Target, a flavodoxin domain-containing protein from Methanosarcina (possibly a single domain of it): MKKIKDLDIAIIAPSHGPIYKNPQRILEPYAKWTTGKTENKALIVYVSMWGSTKIMVRTIAETLLKEGIDVRIYDLEVANTGDIARELVDSRAVILGTPTVLAGMHPLALYGTYLVKALKPPAKYGVILGSFGWGGGALKQAGEILVPSKMEIVGTLQVKGKPREEDLNKVEEIGLELARKMKL

Starting design, a 65-residue minibinder: SPGEIWLAQLRAMVQRMMRNGQSVDGLIEIVKGMMELPGIPPENMAALREQLRELEELRARIRAQ

The two are predicted to dock like this:
């Protein structure tokens, strides 16, 4: 797997506008004023505690880039809320990556999912990628939160532990299907 | 314990957002919004309630100044 580092660097590029100091203010205007137009862009937001989710995120990002989709990747442990909200304004797809912690989503991933629900973005498509050790629940929880957002969930994948080759093949298949739908 | 881990991660998130300029009022609204989401396990809901209580106490101290 090459060029993962290059993808991370591209996301950090200076596309950031001024940082908003009050996310509450960001939430209210964007939720009401979005025109419904989207760019050919996929926003990936994720948490990865043990590397498994990050591997899947990198795989789908590489797939989408090869298909000509603009990709923005945010690690919720370090990302600025305003940057994620800004990307949601015109992204056509949202991809959520999360581990399961105590039968539910990691708190940062729960927050990221809350942002998607609260901002009511124009995104048309969603993907949920998850990992677990002993019990899974994060994908069901994320799906229940996102269903009212009117996004079509193109694919979900939950893997136990580290992704195997067949898991990554499934991630690639989801990415190809997402890219096909985004080009329609 | 697993509950303590989830609460610690939640606290770390809230502290980072505060360092990045998120107001206490804004954090209260975010935590309340998260608590309204479906499918939250009971232990995670308890952690959210504790975080909300701490933020409300902080807001009260700030307003008393």
């Amino acid at each position: 797997m090459k060029k993962i580092k290059d993808l991370d660097i591209a996301i950090i590029a200076p596309s950031h506008g001024p940082i908003y100091k009050n996310p509450q203010r960001i939430l209210e205007p964007y939720a009401k004023w979005t025109t419904g137009k989207t760019e050919n862009k996929a926003l990936i937001v994720y948490v990865s505690m043990w590397g498994s989710t990050k591997i899947m995120v990198r795989t789908i990002a590489e797939t989408l880039l090869k298909e000509g989709i603009d990709v923005r990747i945010y690690d919720l442990e370090v990302a600025n809320t305003g940057d994620i909200a800004r990307e949601l304004v015109d992204s056509r797809a949202v991809i959520l990556g999360t581990p399961t912690v105590l039968a539910g989503m990691h708190p940062l991933a729960l927050y990221g999912t809350y942002l998607v629900k609260a901002l009511k973005p124009p995104a048309k498509y969603g993907v949920i990628l998850g990992s677990f050790g002993w019990g899974g629940g994060a994908l069901k929880q994320a799906g229940e939160i996102l269903v009212p957002s009117k996004m079509e969930i193109v694919g979900t994948l939950q893997v136990k532990g580290k992704p195997r080759e067949e898991d990554l093949n499934k991630v690639e298949e989801i990415g190809l299907e997402l890219a096909r739908k985004m080009k329609l | 314990s697993p509950g303590e881990i989830w609460l610690a991660q939640l606290r770390a998130m809230v502290q980072r957002m505060m360092r990045n300029g998120q107001s206490v009022d804004g954090l209260i609204e975010i935590v309340k919004g998260m608590m309204e989401l479906p499918g939250i396990p009971p232990e995670n809901m308890a952690a959210l309630r504790e975080q909300l209580r701490e933020l409300e106490e902080l807001r009260a101290r700030i307003r008393a100044q």

The site on the target centred on a loop spanning Val101 to His106 and the following helix, which presented Pro107, Leu108, Leu110, Tyr111, Tyr114 and Lys117. It was flanked by a loop containing Leu76 to Ala79 and a helix bearing Gln141, Glu144 and Ile145. The binder engaged it through its first two helices and the loop after the second. All structures and effects on binding reported here were computed, not measured. Each mutant was compared with its parent, the best design up to that point.

The first mutant, P2N/R16W, was predicted to bind worse than the starting design. Both positions lay in helix 1, and Asn2 preserved the contact that Pro2 had made with target Leu102. Arg16, however, had hydrogen-bonded to the backbone of target Leu76, Glu77 and Ala79, whereas Trp16 only grazed Ala79. The loss probably reflected the guanidinium group's ability to serve several backbone carbonyls at once, which an indole cannot match.

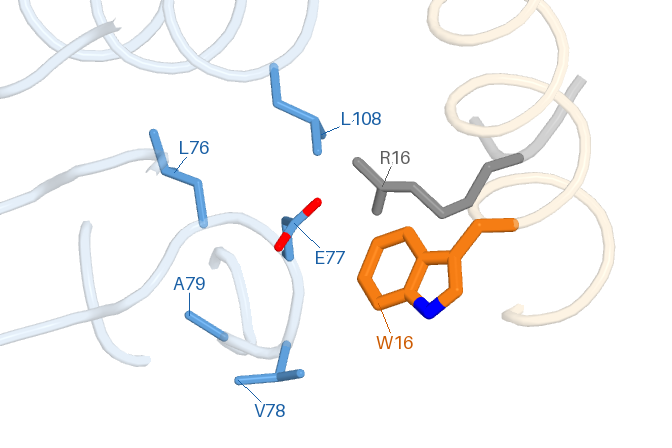
R16W beside target Leu76 to Ala79 and Leu108, with the old side chain in gray, the new one in orange and target residues in blue. The close-ups each come from a single predicted structure, whose polar contacts are dashed; the text goes by what most predictions agree on, which may be fewer bonds.

R16Y/N44G was far less likely to bind, by the model. No reliable complex emerged, so new contacts could not be assessed. Tyrosine was unlikely to reproduce the hydrogen bonds of Arg16, while glycine may have loosened helix 3, where Asn44 had lightly touched the target's Val101 loop.

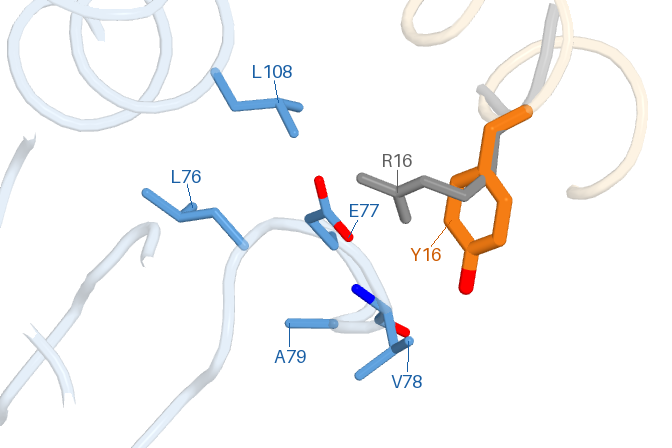
R16Y, overlaid on the parent's pose, with target Leu76 to Ala79 and Leu108.

Predicted affinity fell with L37I/P41M, both in the loop after helix 2. Ile37 retained target Leu110, Tyr114 and Ile145 but lost Lys117, and Met41 kept target Ala103 but not Gly104. The binder moved, giving up contacts at Gln9 and Pro38, and a new salt bridge from Arg16 to target Glu77 did not compensate. Although both replacements were hydrophobic, the loop's fit apparently depended on side-chain shape.

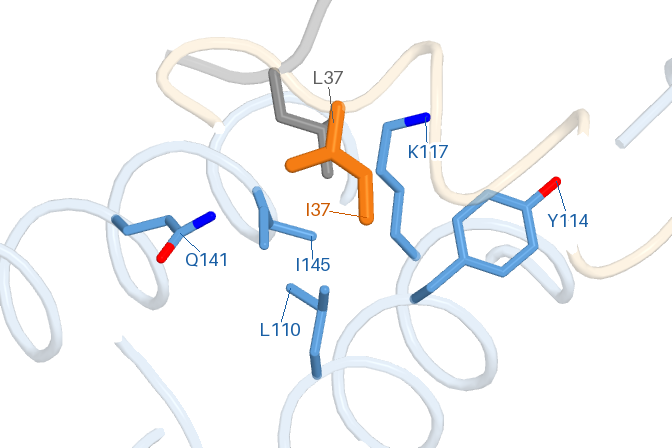
L37I among target Leu110, Tyr114, Lys117, Gln141 and Ile145.

M13L/N44D underperformed in silico by a wide margin and could not be placed dependably on the target. Met13, in helix 1, had rested against target Leu108 and Tyr111, where a flexible, unbranched chain may fit better than leucine. A negative charge at position 44, near the target's loop, was an equally possible cause.

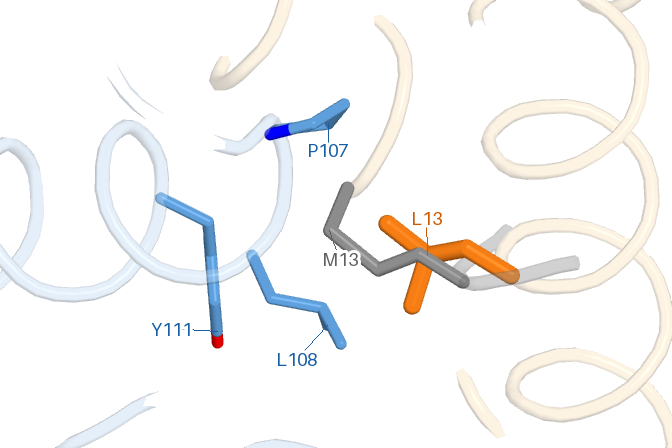
M13L, superimposed on the parent's pose, near target Pro107, Leu108 and Tyr111.

Q9E/G33S left predicted affinity essentially unchanged, and the parent was retained. In helix 1, Glu9 kept the contacts of Gln9 with target His106 and Pro107 and added a hydrogen bond to the histidine, but brought its charge close to target Glu77. In helix 2, Ser33 met target Tyr114 more fully than glycine had, while Met34 lost that contact. Gains and losses may have cancelled.

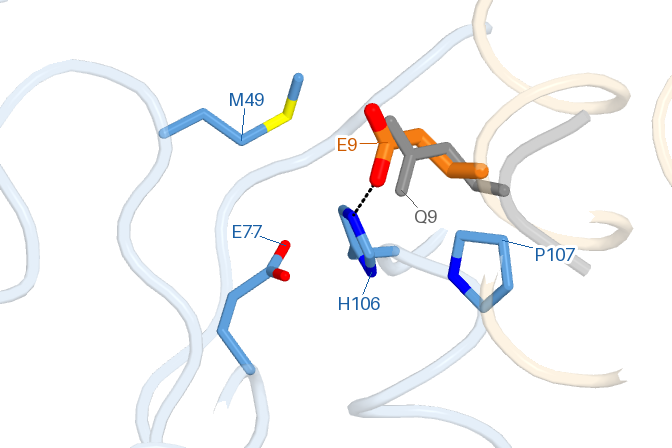
Q9E with target Met49, Glu77, His106 and Pro107.

S23T/L48V was predicted to bind much worse, and its binding mode was left uncertain. Ser23, in the loop after helix 1, had made no persistent contact, and Leu48, in helix 3, had only brushed target Leu110. The contacts therefore offered little explanation, although the β-branched replacements might have disturbed the binder's own fold.

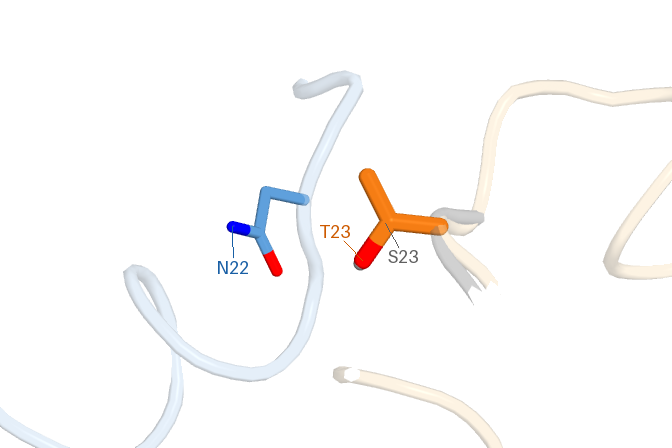
S23T, placed on the parent's pose, with target Asn22.

Q15R/E43G outperformed the starting design in silico and became the parent. Position 15, in helix 1, had no lasting contact as either residue. In helix 3, Gly43 came marginally within reach of target Leu102, which Glu43 had not, and the neighbouring Asn44 settled against the same leucine. Removing the glutamate may have allowed a closer approach, but the two substitutions were not tested separately.

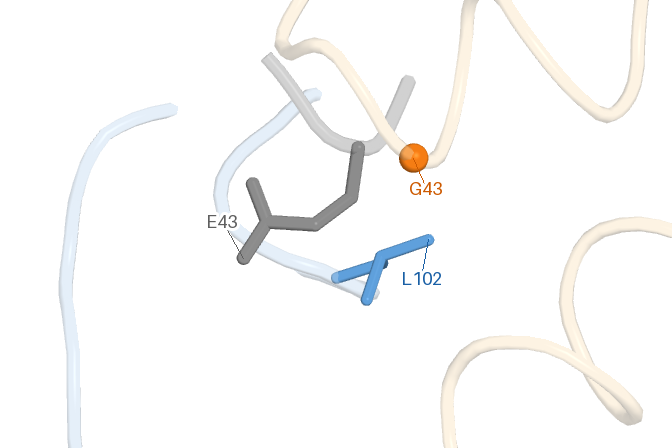
E43G next to target Leu102.

With W6I/N44F, predicted affinity fell sharply and no credible complex was obtained. Trp6, in helix 1, had lain against target Val101, Pro107 and Leu110 and hydrogen-bonded to the backbone of Met105. Isoleucine offers neither that broad surface nor a side-chain donor, and Phe44 may also have crowded the target's loop near Leu102.

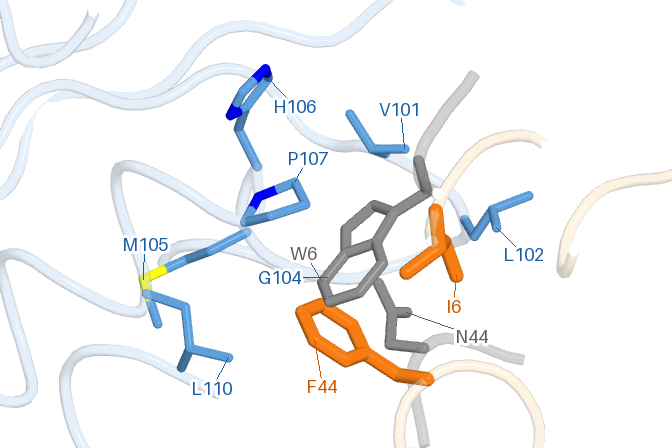
W6I/N44F with target Val101, Leu102, Gly104 to Pro107 and Leu110.

P2A/Q9P was more likely to bind, by the model, and was carried forward together with Q15R/E43G. Ala2 touched target Leu102 more lightly than proline had, and Asn44 lost that contact, but Pro9 remained against target His106 and Pro107. Ile5 now reached target Val101, and Trp6 added His106. Proline usually strains a helix, yet here the pair of substitutions seemed to seat the start of helix 1 more snugly.

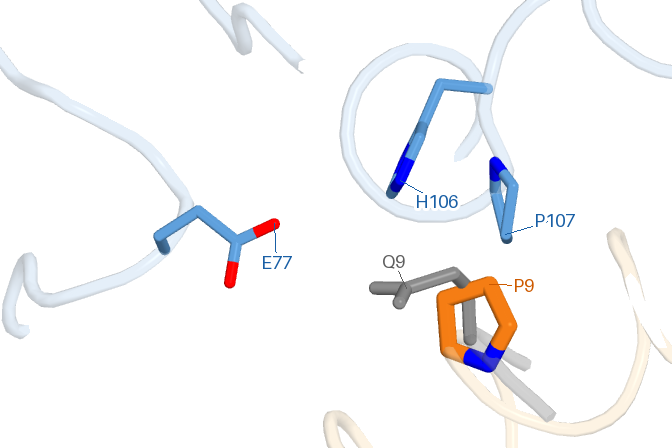
Q9P beside target Glu77, His106 and Pro107.

M13Q/I30V was predicted to bind far worse than this new parent. Gln13 kept target Leu108 but lost Tyr111, while Val30, in helix 2, held Tyr111 and added Tyr114. The binder was repositioned, gaining contacts at Ala2, Pro9 and Ile40 but losing others at Ile5, Trp6 and Leu10. A polar amide was plausibly a poor substitute for methionine on this hydrophobic patch, though the smaller valine may have contributed.

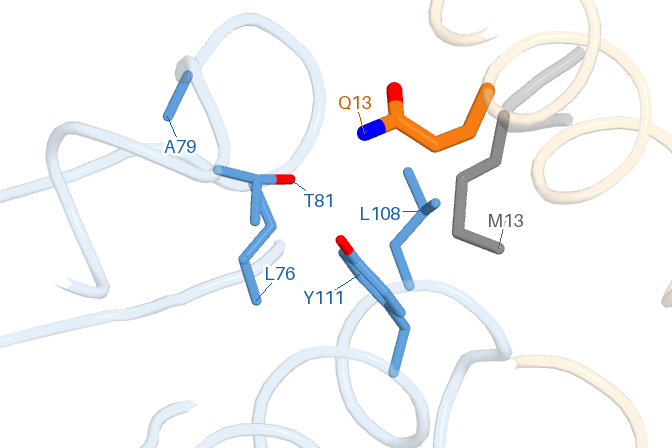
M13Q, with the parent superimposed on the new pose, among target Leu76, Ala79, Thr81, Leu108 and Tyr111.

R16W/I40T underperformed in silico. Thr40, in the loop after helix 2, formed a hydrogen bond to target Gln141, which isoleucine had only skimmed. Trp16, however, made no sustained contact, and Ile5 lost target Val101. As in the first mutant, the missing arginine hydrogen bonds were the likeliest cause.

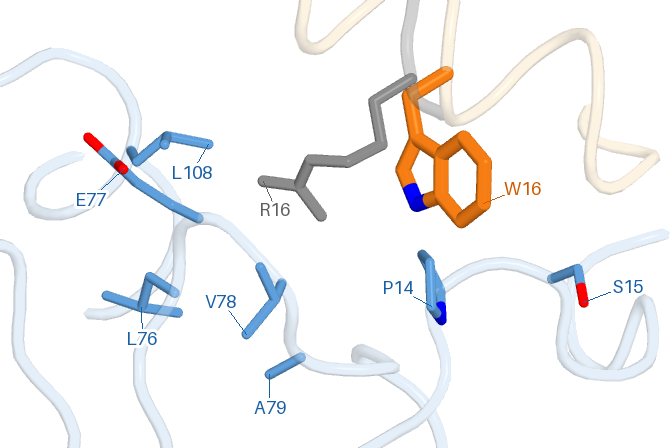
R16W with target Pro14, Ser15, Leu76 to Ala79 and Leu108.

M13Y/N44F was much less likely to bind, by the model, which found no convincing arrangement of the two chains. Tyrosine may have been too rigid and bulky for the place Met13 occupied against target Leu108 and Tyr111. Phe44 had featured in an earlier steep decline, however, so neither substitution could be singled out.

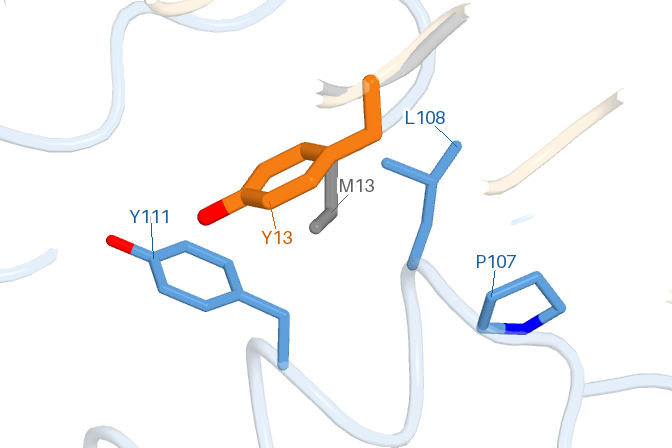
M13Y, overlaid on the parent's pose, beside target Pro107, Leu108 and Tyr111.

L10Y/L37Q brought a large fall in predicted affinity. Tyr10, in helix 1, kept target Pro107 and added Leu102, while Gln37 gained a hydrogen bond to target Lys117 but lost Leu110. As the binder moved, Ile5 left target Val101, and Trp6 lost both Leu110 and its hydrogen bond to Met105. The added contacts apparently could not repay the disturbance around the tryptophan and the loss of leucine's nonpolar surface.

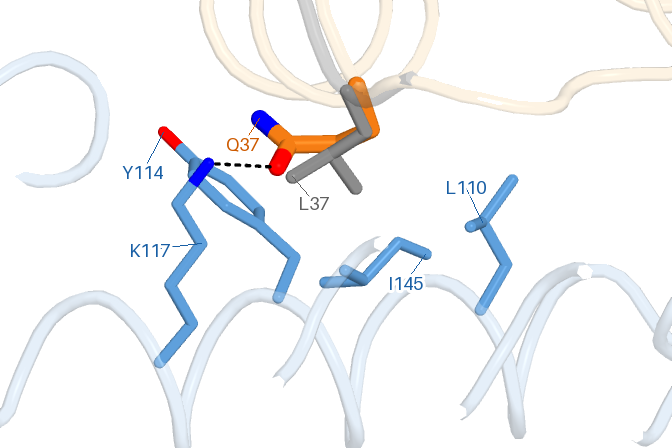
L37Q among target Leu110, Tyr114, Lys117 and Ile145.

W6Y/P41Y was also predicted to bind far worse. Tyr6 hydrogen-bonded to the backbone of target Val101 and Gly104 instead of Met105, but no longer covered His106 or Leu110, and Ile5 again lost Val101. Tyr41 kept the proline's contacts with target Ala103 and Gly104. New hydrogen bonds from Gly39 to target Gln141 and from Asn44 to target Met105 did not rescue the mutant, suggesting that the indole's fit mattered more than extra polar contacts.

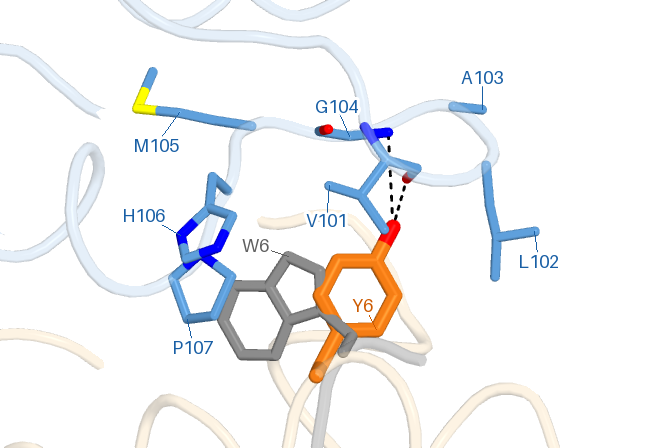
W6Y against target Val101 to Pro107.

G21I/P38L markedly underperformed in silico, with no trustworthy complex. Gly21, in the loop after helix 1, had no regular contact with the target, whereas Pro38, in the next loop, had leaned on target Ile145. Glycine and proline often define turns, so either replacement could have reshaped the binder.

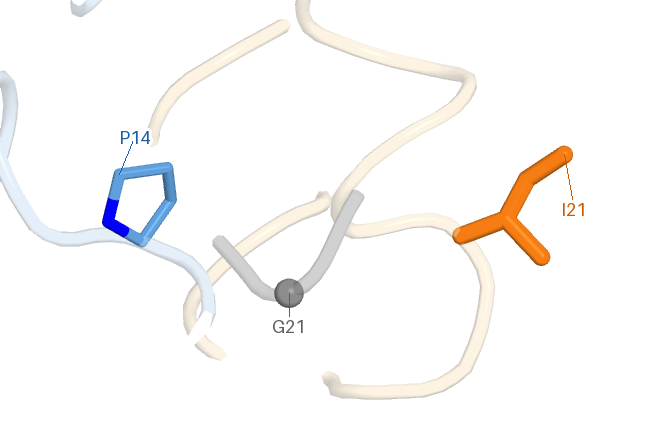
G21I, superimposed on the parent's pose, with target Pro14.

The best design overall thus carried P2A/Q9P/Q15R/E43G. It was predicted to bind far better than the starting design, and its interface was modelled with confidence.

Final sequence: SAGEIWLAPLRAMVRRMMRNGQSVDGLIEIVKGMMELPGIPPGNMAALREQLRELEELRARIRAQ

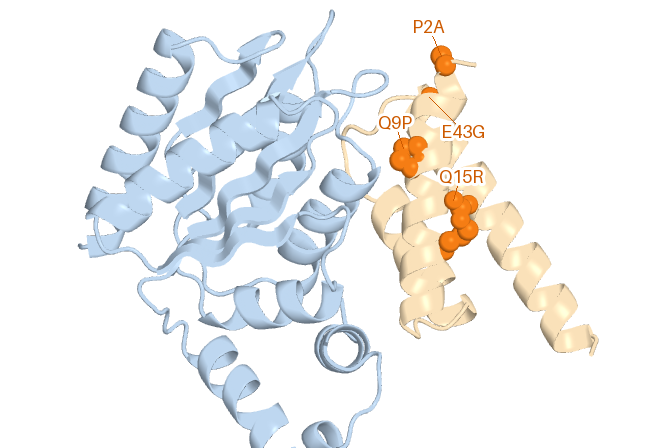
The final complex, with the target in pale blue, the binder in pale orange and side chains differing from the start as orange spheres.

Although no substitution was tested alone, the predictions favored a largely hydrophobic interface with a few backbone-directed hydrogen bonds. They favored tryptophan at binder position 6, covering the target's surface from Val101 to Leu110 and bonding to Met105, supported by Ile5, Pro9 and Leu10. Position 13 was best served by methionine against target Leu108 and Tyr111, and position 16 by arginine directed at the backbone of target Leu76, Glu77 and Ala79. Nonpolar Met17, Ile30, Met34 and Leu37 covered the target helix from Leu110 to Lys117, with Pro38 against target Ile145 and Pro41 against target Ala103 and Gly104.

Predicted gains came with small residues at binder positions 2 and 43, proline at 9 and arginine at 15, leaving the main anchors intact. The predictions argued against aromatic residues at 13 or 16, polar ones at 13 or 37, and replacing Trp6, Asn44, Gly21 or the loop prolines. New hydrogen bonds did not make up for lost hydrophobic fit, and even conservative changes away from the main contacts could be costly.